The target is a DUF2059 domain-containing protein from Bacteria candidate phyla.

Target sequence: MDIDYSKIEAELVEELALAGLPQPKREELLGKMLEALLKRIFMDTMERLGEKGMTEYESLIETEPSEAAVGKFLEEHIPNYGAFVQDIVDQFKKDIKAVAA

Starting nanobody binder (each chain is numbered sequentially): DVQLVESGGGLVQAGGSLGLSCAASGTIPRINILGWYRQAPGKQREMVATSVTNYTTRYADSAKGRFTISRDNAKNTVYLQMNSLKPEDTAVYYCNYLYLKKSHYLFEYWGQGTQVTVSS

The predicted pose of the binder on its target:
Amino acid sequence: MDIDYSKIEAELVEELALAGLPQPKREELLGKMLEALLKRIFMDTMERLGEKGMTEYESLIETEPSEAAVGKFLEEHIPNYGAFVQDIVDQFKKDIKAVAA
Amino acid sequence: DVQLVESGGGLVQAGGSLGLSCAASGTIPRINILGWYRQAPGKQREMVATSVTNYTTRYADSAKGRFTISRDNAKNTVYLQMNSLKPEDTAVYYCNYLYLKKSHYLFEYWGQGTQVTVSS
């Protein structure tokens, strides 16, 4: 299951009515939201890996691994990792809608 | 695959300037965080500046007003312009790249580091 990252920005603009803002302000808010999203995915991934998994992840990263090796590690430790990340993205969108309402 | 090549470090006197670059080989995914971190001897690695996708930047308090992060998307390169350097800026500077990719969702790269030494 692939994530469609190309539409995340469009959905954030639509959900929060950012199109009416001056471009510098719109870009600032998008950047903050995308940063929060990426950090949330990273933190939730580390939490799901647990202490042992985090240690193994850190050791893997130090070897300067290929993208394929990182993907394999994540899928092996978190089966169906794409769905895991999609759930985080969906919850993130719900959270920002609730605050904006 | 993405590989990071850092350059631009060296020795500079206090008050001077230095420009660092970090060139990424390969395709940079649309949603990413590119950043500069540093580690002084005996200290933990700390964030200096980050650039989120192409929208916003953040700076450590110690870097604000003196350092500027920027990108050249055509060259897949991120820069750190460091002005008004102080001896306490002496450290190994690392570039870092956190991104999501369709088939390899969460990924983090670190450069090998470049030494910056600021003499008083």
């Amino acid at each position: 299951m692939d994530i469609d990252y190309s539409k995340i920005e469009a959905e954030l603009v639509e959900e929060l009515a950012l199109a009416g803002l001056p471009q510098p302000k719109r870009e600032e808010l998008l950047g903050k939201m995308l940063e929060a999203l990426l950090k949330r995915i990273f933190m939730d991934t580390m939490e799901r890996l647990g202490e042992k998994g985090m240690t193994e992840y850190e050791s893997l990263i130090e070897t300067e691994p290929s993208e394929a090796a990182v993907g394999k590690f994540l899928e092996e430790h978190i089966p169906n990792y794409g769905a895991f990340v999609q759930d985080i993205v969906d919850q993130f969108k719900k959270d920002i809608k609730a605050v904006a309402a | 695959d993405v590989q990071l090549v850092e350059s631009g470090g060296g020795l500079v006197q206090a008050g001077g300037s230095l420009g660092l670059s970090c060139a990424a080989s390969g395709t940079i995914p649309r949603i990413n965080i590119l950043g500069w971190y540093r580690q002084a001897p005996g200290k933990q690695r700390e964030m200096v500046a980050t650039s989120v996708t192409n929208y916003t930047t953040r700076y450590a308090d110690s870097a604000k007003g003196r350092f500027t992060i920027s990108r050249d998307n055509a060259k897949n390169t991120v820069y750190l312009q460091m002005n008004s350097l102080k001896p306490e800026d002496t450290a190994v500077y690392y570039c870092n790249y956190l991104y999501l990719k369709k088939s390899h969702y969460l990924f983090e790269y670190w450069g090998q580091g470049t030494q910056v030494t600021v003499s008083s």

Every structure and binding outcome here is a prediction drawn from modelling, not a measurement.

## Variant 1

Q: In the binder's CDR2 loop, Arg58 forms a salt bridge with target Glu35 but lies near the like-charged Lys39. What follows from changing arginine 58 to phenylalanine?

A: The variant is predicted to bind worse, and its position on the target is uncertain. Phenylalanine removes the possible repulsion but probably leaves Glu35 without a polar partner.

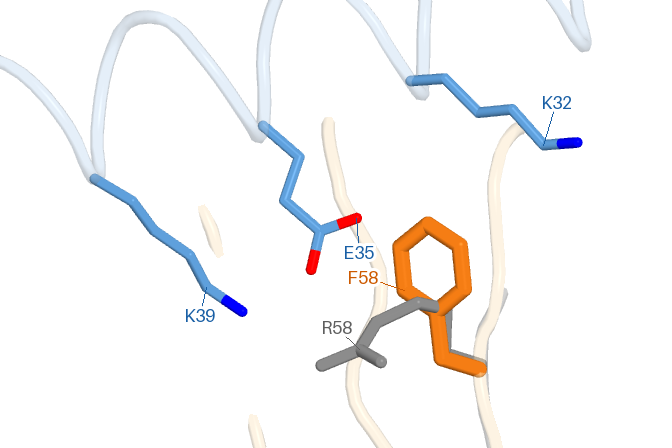
Arginine 58 to phenylalanine near target Glu35 and Lys39, with the old side chain gray, the new one orange and target residues blue. Throughout, dashed lines are the polar contacts of just the one model drawn; the description keeps to bonds found in a majority of the models.

## Variant 2

Q: Binder Arg58 pairs with target Glu35. In CDR3, His104 has no steady contact, while Leu106 touches target Phe42 and Tyr81. How do arginine 58 to asparagine, histidine 104 to leucine and leucine 106 to isoleucine fare together?

A: They are predicted to boost binding, and this becomes the parent sequence. Asn58 hydrogen-bonds to target Glu35, Leu104 reaches Ile3, Gly82 and Val85, and Ile106 meets Ile41, Phe42 and Thr45. Added nonpolar contact and less repulsion from Lys39 may both contribute, but no replacement can be credited alone.

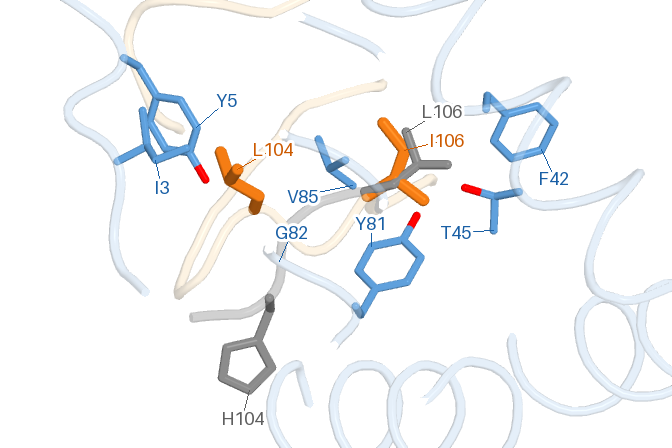
Histidine 104 to leucine and leucine 106 to isoleucine, with target Ile3, Phe42, Thr45, Tyr81 and Val85.

## Variant 3

Q: Pro29, in the binder's CDR1, rests against target Tyr5. What does proline 29 to valine do?

A: It is expected to hurt. Val29 has no steady contact, and binder Val52 loses target Gly31, although binder Thr27 and Thr50 gain hydrogen bonds to Glu67 and Glu35. Proline's rigid ring may help shape the loop.

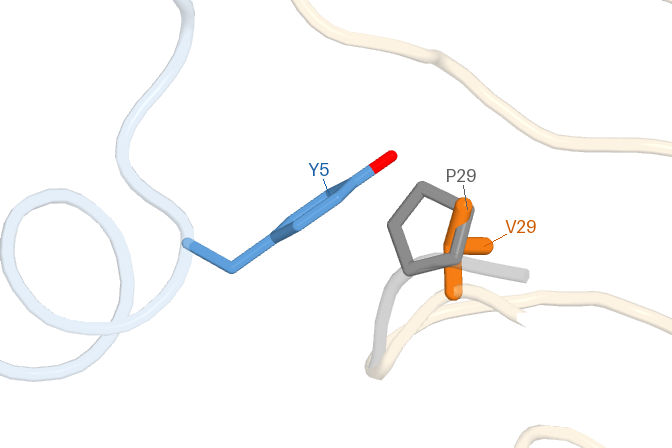
Proline 29 to valine beside target Tyr5.

## Variant 4

Q: Binder Asn58 hydrogen-bonds to target Glu35. What is the effect of asparagine 58 to glycine?

A: The replacement is predicted to be very damaging, and no reliable binding arrangement emerges. Glycine, like phenylalanine, has no polar side chain to offer Glu35, and it may also loosen the backbone.

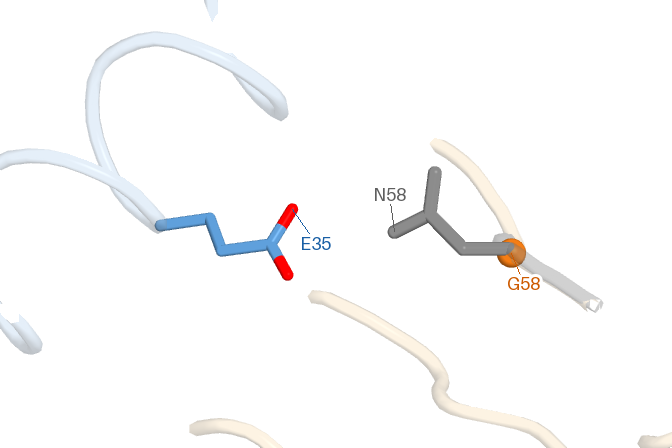
Asparagine 58 to glycine near target Glu35.

## Variant 5

Q: Binder Asn32 grazes target Leu38. Leu100 touches target Tyr5, Leu38 and Ile41, while Tyr105 touches Gly71, Leu74 and Tyr81 and hydrogen-bonds to Glu75. What happens with asparagine 32 to glycine, leucine 100 to methionine and tyrosine 105 to phenylalanine?

A: Predicted binding is far worse, and the model cannot place the binder securely. Extra loop flexibility, a poorer fit at position 100 or loss of the hydroxyl that bonds to Glu75 could each be responsible.

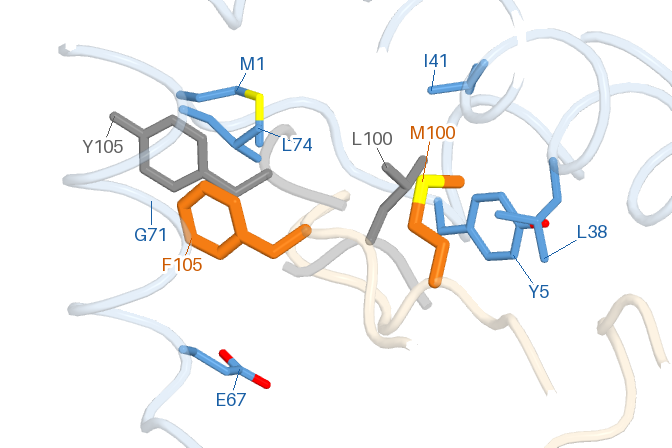
Tyrosine 105 to phenylalanine and leucine 100 to methionine, with target Tyr5, Leu38, Ile41, Gly71 and Leu74.

## Variant 6

Q: Binder Ile106 sits against target Ile41, Phe42 and Thr45. How does isoleucine 106 to histidine fare?

A: It is predicted to diminish binding sharply, leaving the complex poorly defined. This largely nonpolar patch accommodates leucine or isoleucine, and probably offers little to histidine's polar ring.

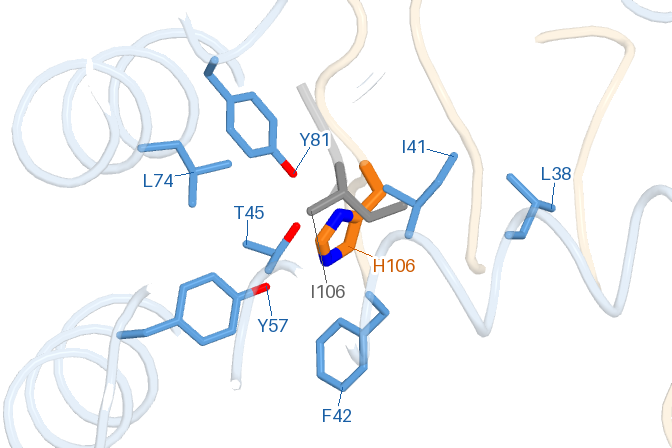
Isoleucine 106 to histidine among target Ile41, Phe42, Thr45 and Tyr81.

## Variant 7

Q: Binder Leu100 nestles among target Tyr5, Leu38 and Ile41, and its backbone hydrogen-bonds to Tyr5. What comes of leucine 100 to phenylalanine?

A: The change is predicted to be very harmful, with no dependable model of the complex. Both residues are hydrophobic, so the likely problem is shape: a broad, flat ring may not fit where leucine does.

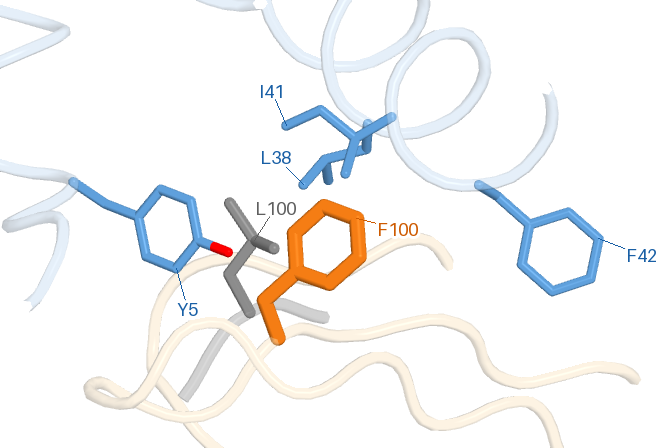
Leucine 100 to phenylalanine with target Tyr5, Leu38, Ile41 and Phe42.

## Variant 8

Q: Binder Leu100 remains against target Tyr5, Leu38 and Ile41. What about leucine 100 to tyrosine?

A: This variant is predicted to bind far worse, and its placement is unresolved. Two aromatic residues now give similar results, suggesting limited room. Tyrosine may also bury a hydroxyl among nonpolar groups.

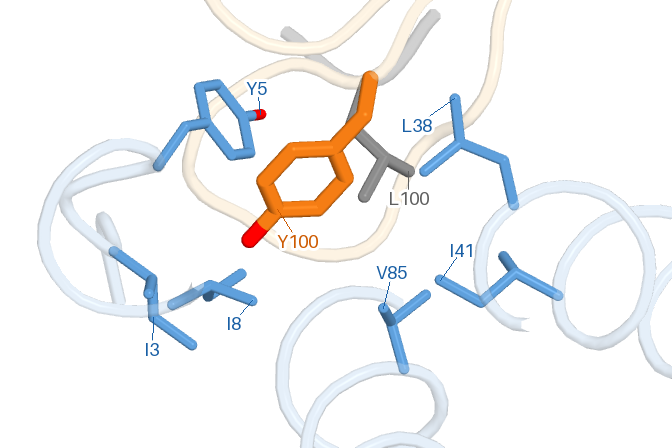
Leucine 100 to tyrosine with target Tyr5, Ile8, Leu38 and Ile41.

## Variant 9

Q: In the binder's CDR2, Thr50 brushes target Glu35, and Thr53 brushes Glu9 and Leu34. Binder Tyr105 contacts target Gly71, Leu74, Glu75 and Tyr81. What results from threonine 50 to tyrosine, threonine 53 to tryptophan and tyrosine 105 to aspartate?

A: The combination is expected to hurt greatly, and the binder finds no convincing position. The large rings may crowd CDR2, while aspartate gives up an aromatic surface and could repel Glu75. These effects cannot be separated.

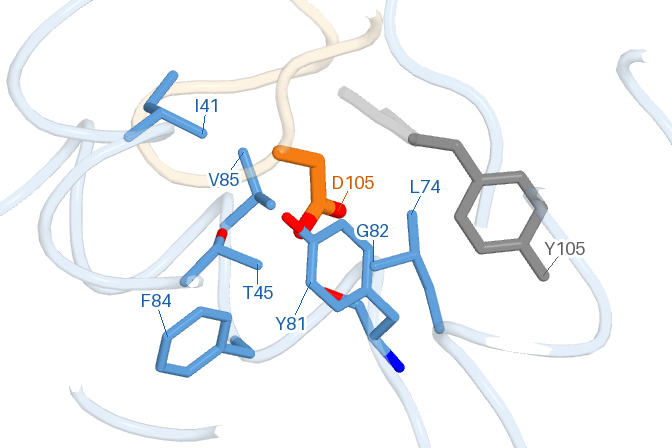
Tyrosine 105 to aspartate with target Leu74, Tyr81 and Val85.

## Variant 10

Q: Phe107, in the binder's CDR3, lies against target Glu67 and Val70. What does phenylalanine 107 to histidine do?

A: It is predicted to diminish binding, and the docking is uncertain. A smaller, more polar ring probably covers Val70 and the carbon chain of Glu67 less well.

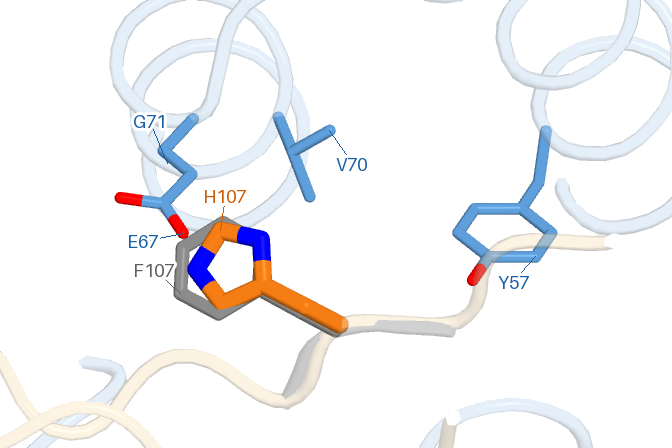
Phenylalanine 107 to histidine with target Tyr57, Glu67 and Val70.

## Variant 11

Q: Ile33, in the binder's CDR1, touches target Glu35, Leu38 and Lys39. How does isoleucine 33 to arginine turn out?

A: The replacement is predicted to be severely damaging, and no trustworthy complex results. Arginine could in principle pair with Glu35, but it probably fits poorly against Leu38 and brings positive charge near Lys39.

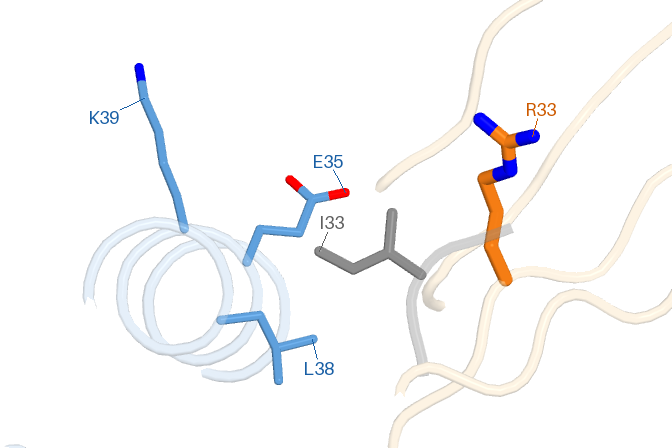
Isoleucine 33 to arginine with target Glu35, Leu38 and Lys39.

## Variant 12

Q: Glu108, in the binder's CDR3, leans on target Phe42. What follows from glutamate 108 to leucine?

A: It is predicted to be highly advantageous and joins the parent sequence. Leu108 keeps the Phe42 contact, while binder Leu100 gains target Ile3 and binder Ile31 loses Leu38. Leucine likely suits the aromatic surface because it avoids the cost of stripping water from a charged group.

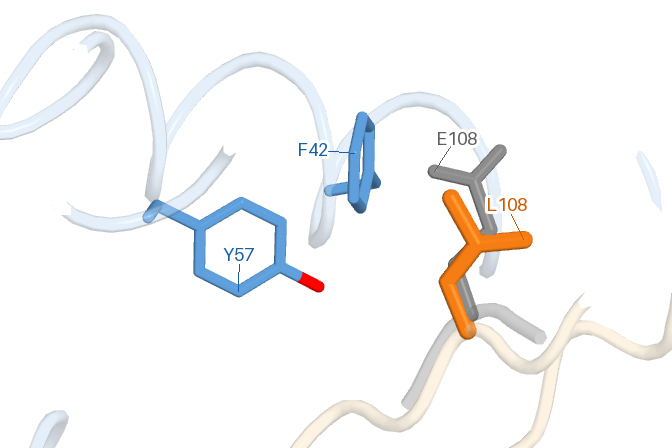
Glutamate 108 to leucine with target Phe42 and Tyr57.

## Variant 13

Q: In the current parent sequence, Pro29 only skims target Tyr5. What is the effect of proline 29 to serine?

A: Binding is predicted to be much worse. Ser29 skims Tyr5 too, so local contact does not explain the drop. Farther away, binder Tyr99, Tyr109 and Gln112 lose hydrogen bonds to target Glu67, Pro65 and Glu64, although Gln3 and Ile106 gain contacts. A looser loop may shift how the binder sits.

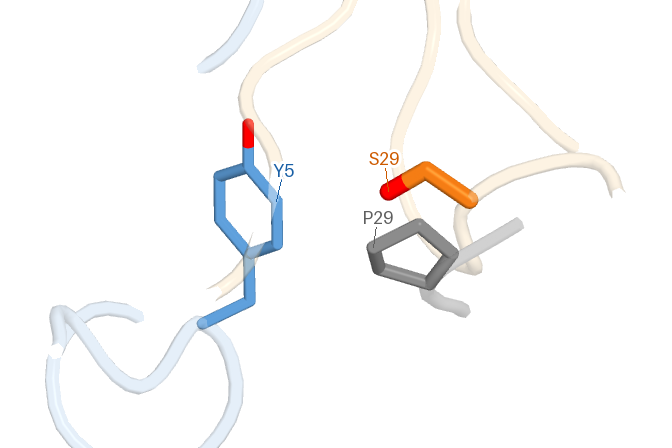
Proline 29 to serine beside target Tyr5.

## Variant 14

Q: Ile31, in the binder's CDR1, touches target Tyr5 and Leu34. What happens with isoleucine 31 to tryptophan?

A: It is predicted to boost binding greatly and is carried into the parent sequence. Trp31 keeps both contacts, extends to target Ile3, Ile8, Leu37 and Leu38, and both touches and hydrogen-bonds to Glu9. Binder Arg30 gains target Tyr5 and Ser6, while CDR3 loses some contacts. The large ring seems to fill a hydrophobic hollow that isoleucine only partly occupies, with its NH available to Glu9.

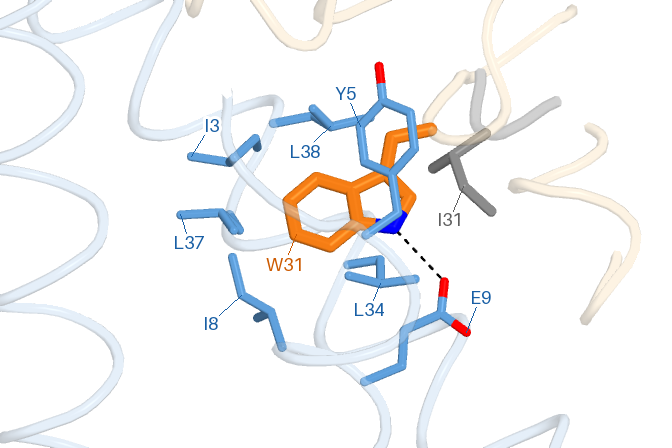
Isoleucine 31 to tryptophan among target Ile3, Tyr5, Ile8, Glu9, Leu34, Leu37 and Leu38.

## Variant 15

Q: With Trp31 present, binder Pro29 again rests on target Tyr5. How does proline 29 to threonine fare?

A: It is expected to hurt badly. Thr29 makes no lasting contact, and binder Tyr109 loses a hydrogen bond to the backbone of target Glu67, though Tyr105 and Leu108 gain contacts. Valine, serine and threonine all lack proline's backbone constraint, which may be what matters.

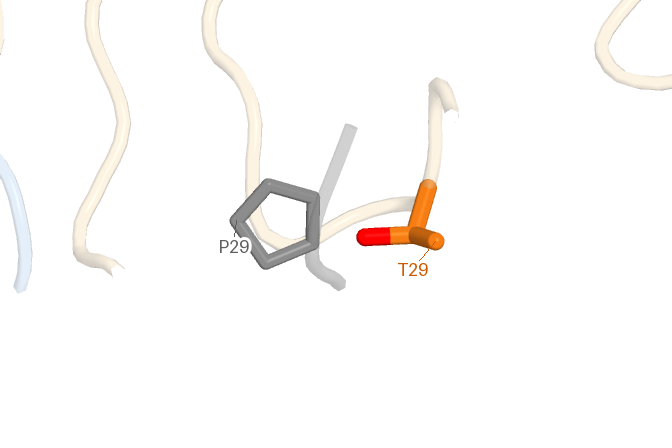
Proline 29 to threonine, with no target residue close enough to be drawn.

## Variant 16

Q: Binder Thr53 touches target Leu34. What comes of threonine 53 to serine?

A: The change is predicted to be tolerated, with binding about the same, and the parent sequence stays. Ser53 only brushes Leu34, and binder Asp1 loses both a hydrogen bond and a like-charge encounter with target Glu67. Threonine's methyl group apparently contributes little.

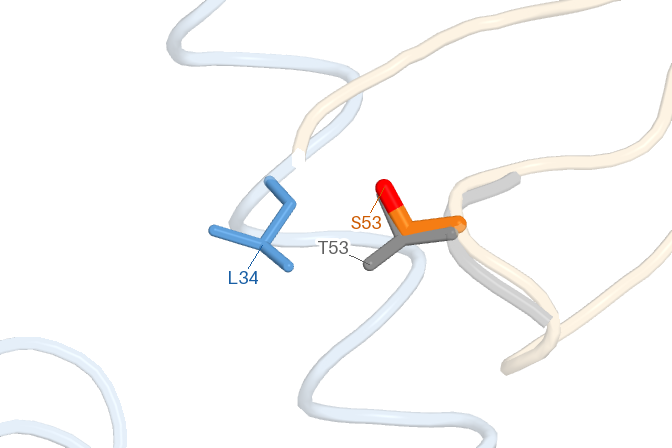
Threonine 53 to serine beside target Leu34.

## Variant 17

Q: Binder Ile106 now contacts target Ile41 and Phe42. What does isoleucine 106 to glutamate do?

A: It is predicted to be very harmful, and the model settles on no clear arrangement. Burying a charge against these nonpolar residues is probably costly, consistent with the histidine result here and the gain from replacing binder Glu108.

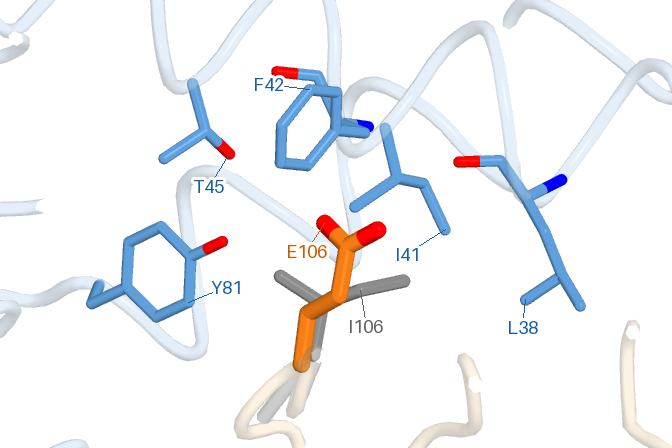
Isoleucine 106 to glutamate with target Leu38, Ile41, Phe42 and Thr45.

## Variant 18

Q: Arg30, in the binder's CDR1, touches target Tyr5, hydrogen-bonds to Ser6 and forms a salt bridge with Glu9. What results from arginine 30 to histidine?

A: It is predicted to be harmless but no improvement, so the parent sequence keeps arginine. His30 lacks the Ser6 bond but still touches Tyr5 and hydrogen-bonds to Glu9, suggesting that the salt bridge is dispensable.

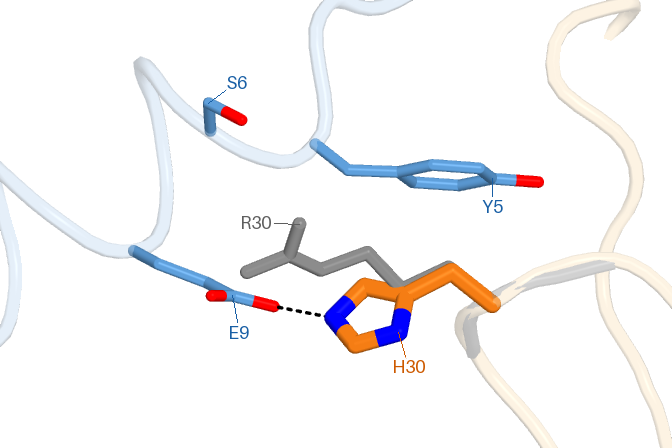
Arginine 30 to histidine with target Tyr5, Ser6 and Glu9.

## The resulting design

Variant 14 is the best overall, with a confidently modelled interface and far better predicted binding than the start. It carries Trp31, Asn58, Leu104, Ile106 and Leu108.

Final sequence: DVQLVESGGGLVQAGGSLGLSCAASGTIPRWNILGWYRQAPGKQREMVATSVTNYTTNYADSAKGRFTISRDNAKNTVYLQMNSLKPEDTAVYYCNYLYLKKSLYIFLYWGQGTQVTVSS

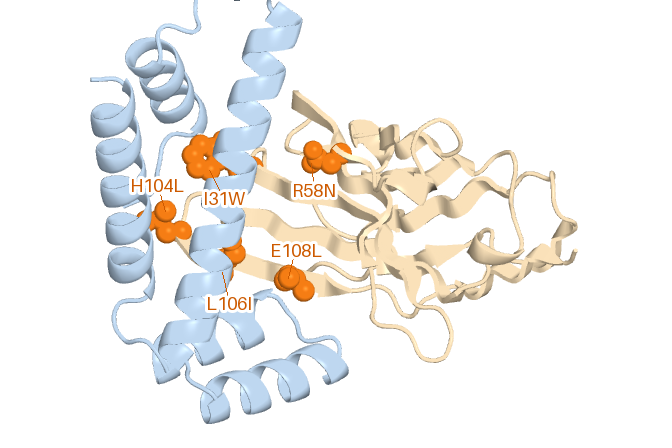
The final complex, with the target pale blue, the binder pale orange and side chains that differ from the start as orange spheres.

## What this target wants

The predictions favor well-fitted hydrophobic side chains against the target's helices. The clearest gains are binder Trp31, among target Tyr5, Ile8, Leu34 and Leu38, and Leu108 against Phe42. Binder positions 33, 100 and 106 favor branched aliphatic residues, and position 107 favors phenylalanine over histidine. Leu104 and Tyr105 also contact the target, but neither is tested alone.

The target's acidic residues appear to want polar partners, such as binder Asn58 for Glu35 and Arg30 or His30 for Glu9. Binder position 53 accepts threonine or serine, while position 29 favors proline despite its modest contact.

The predictions disfavor aromatic rings at binder position 100, polar or charged residues at 106, arginine at 33, phenylalanine or glycine at 58, and the loss of Pro29.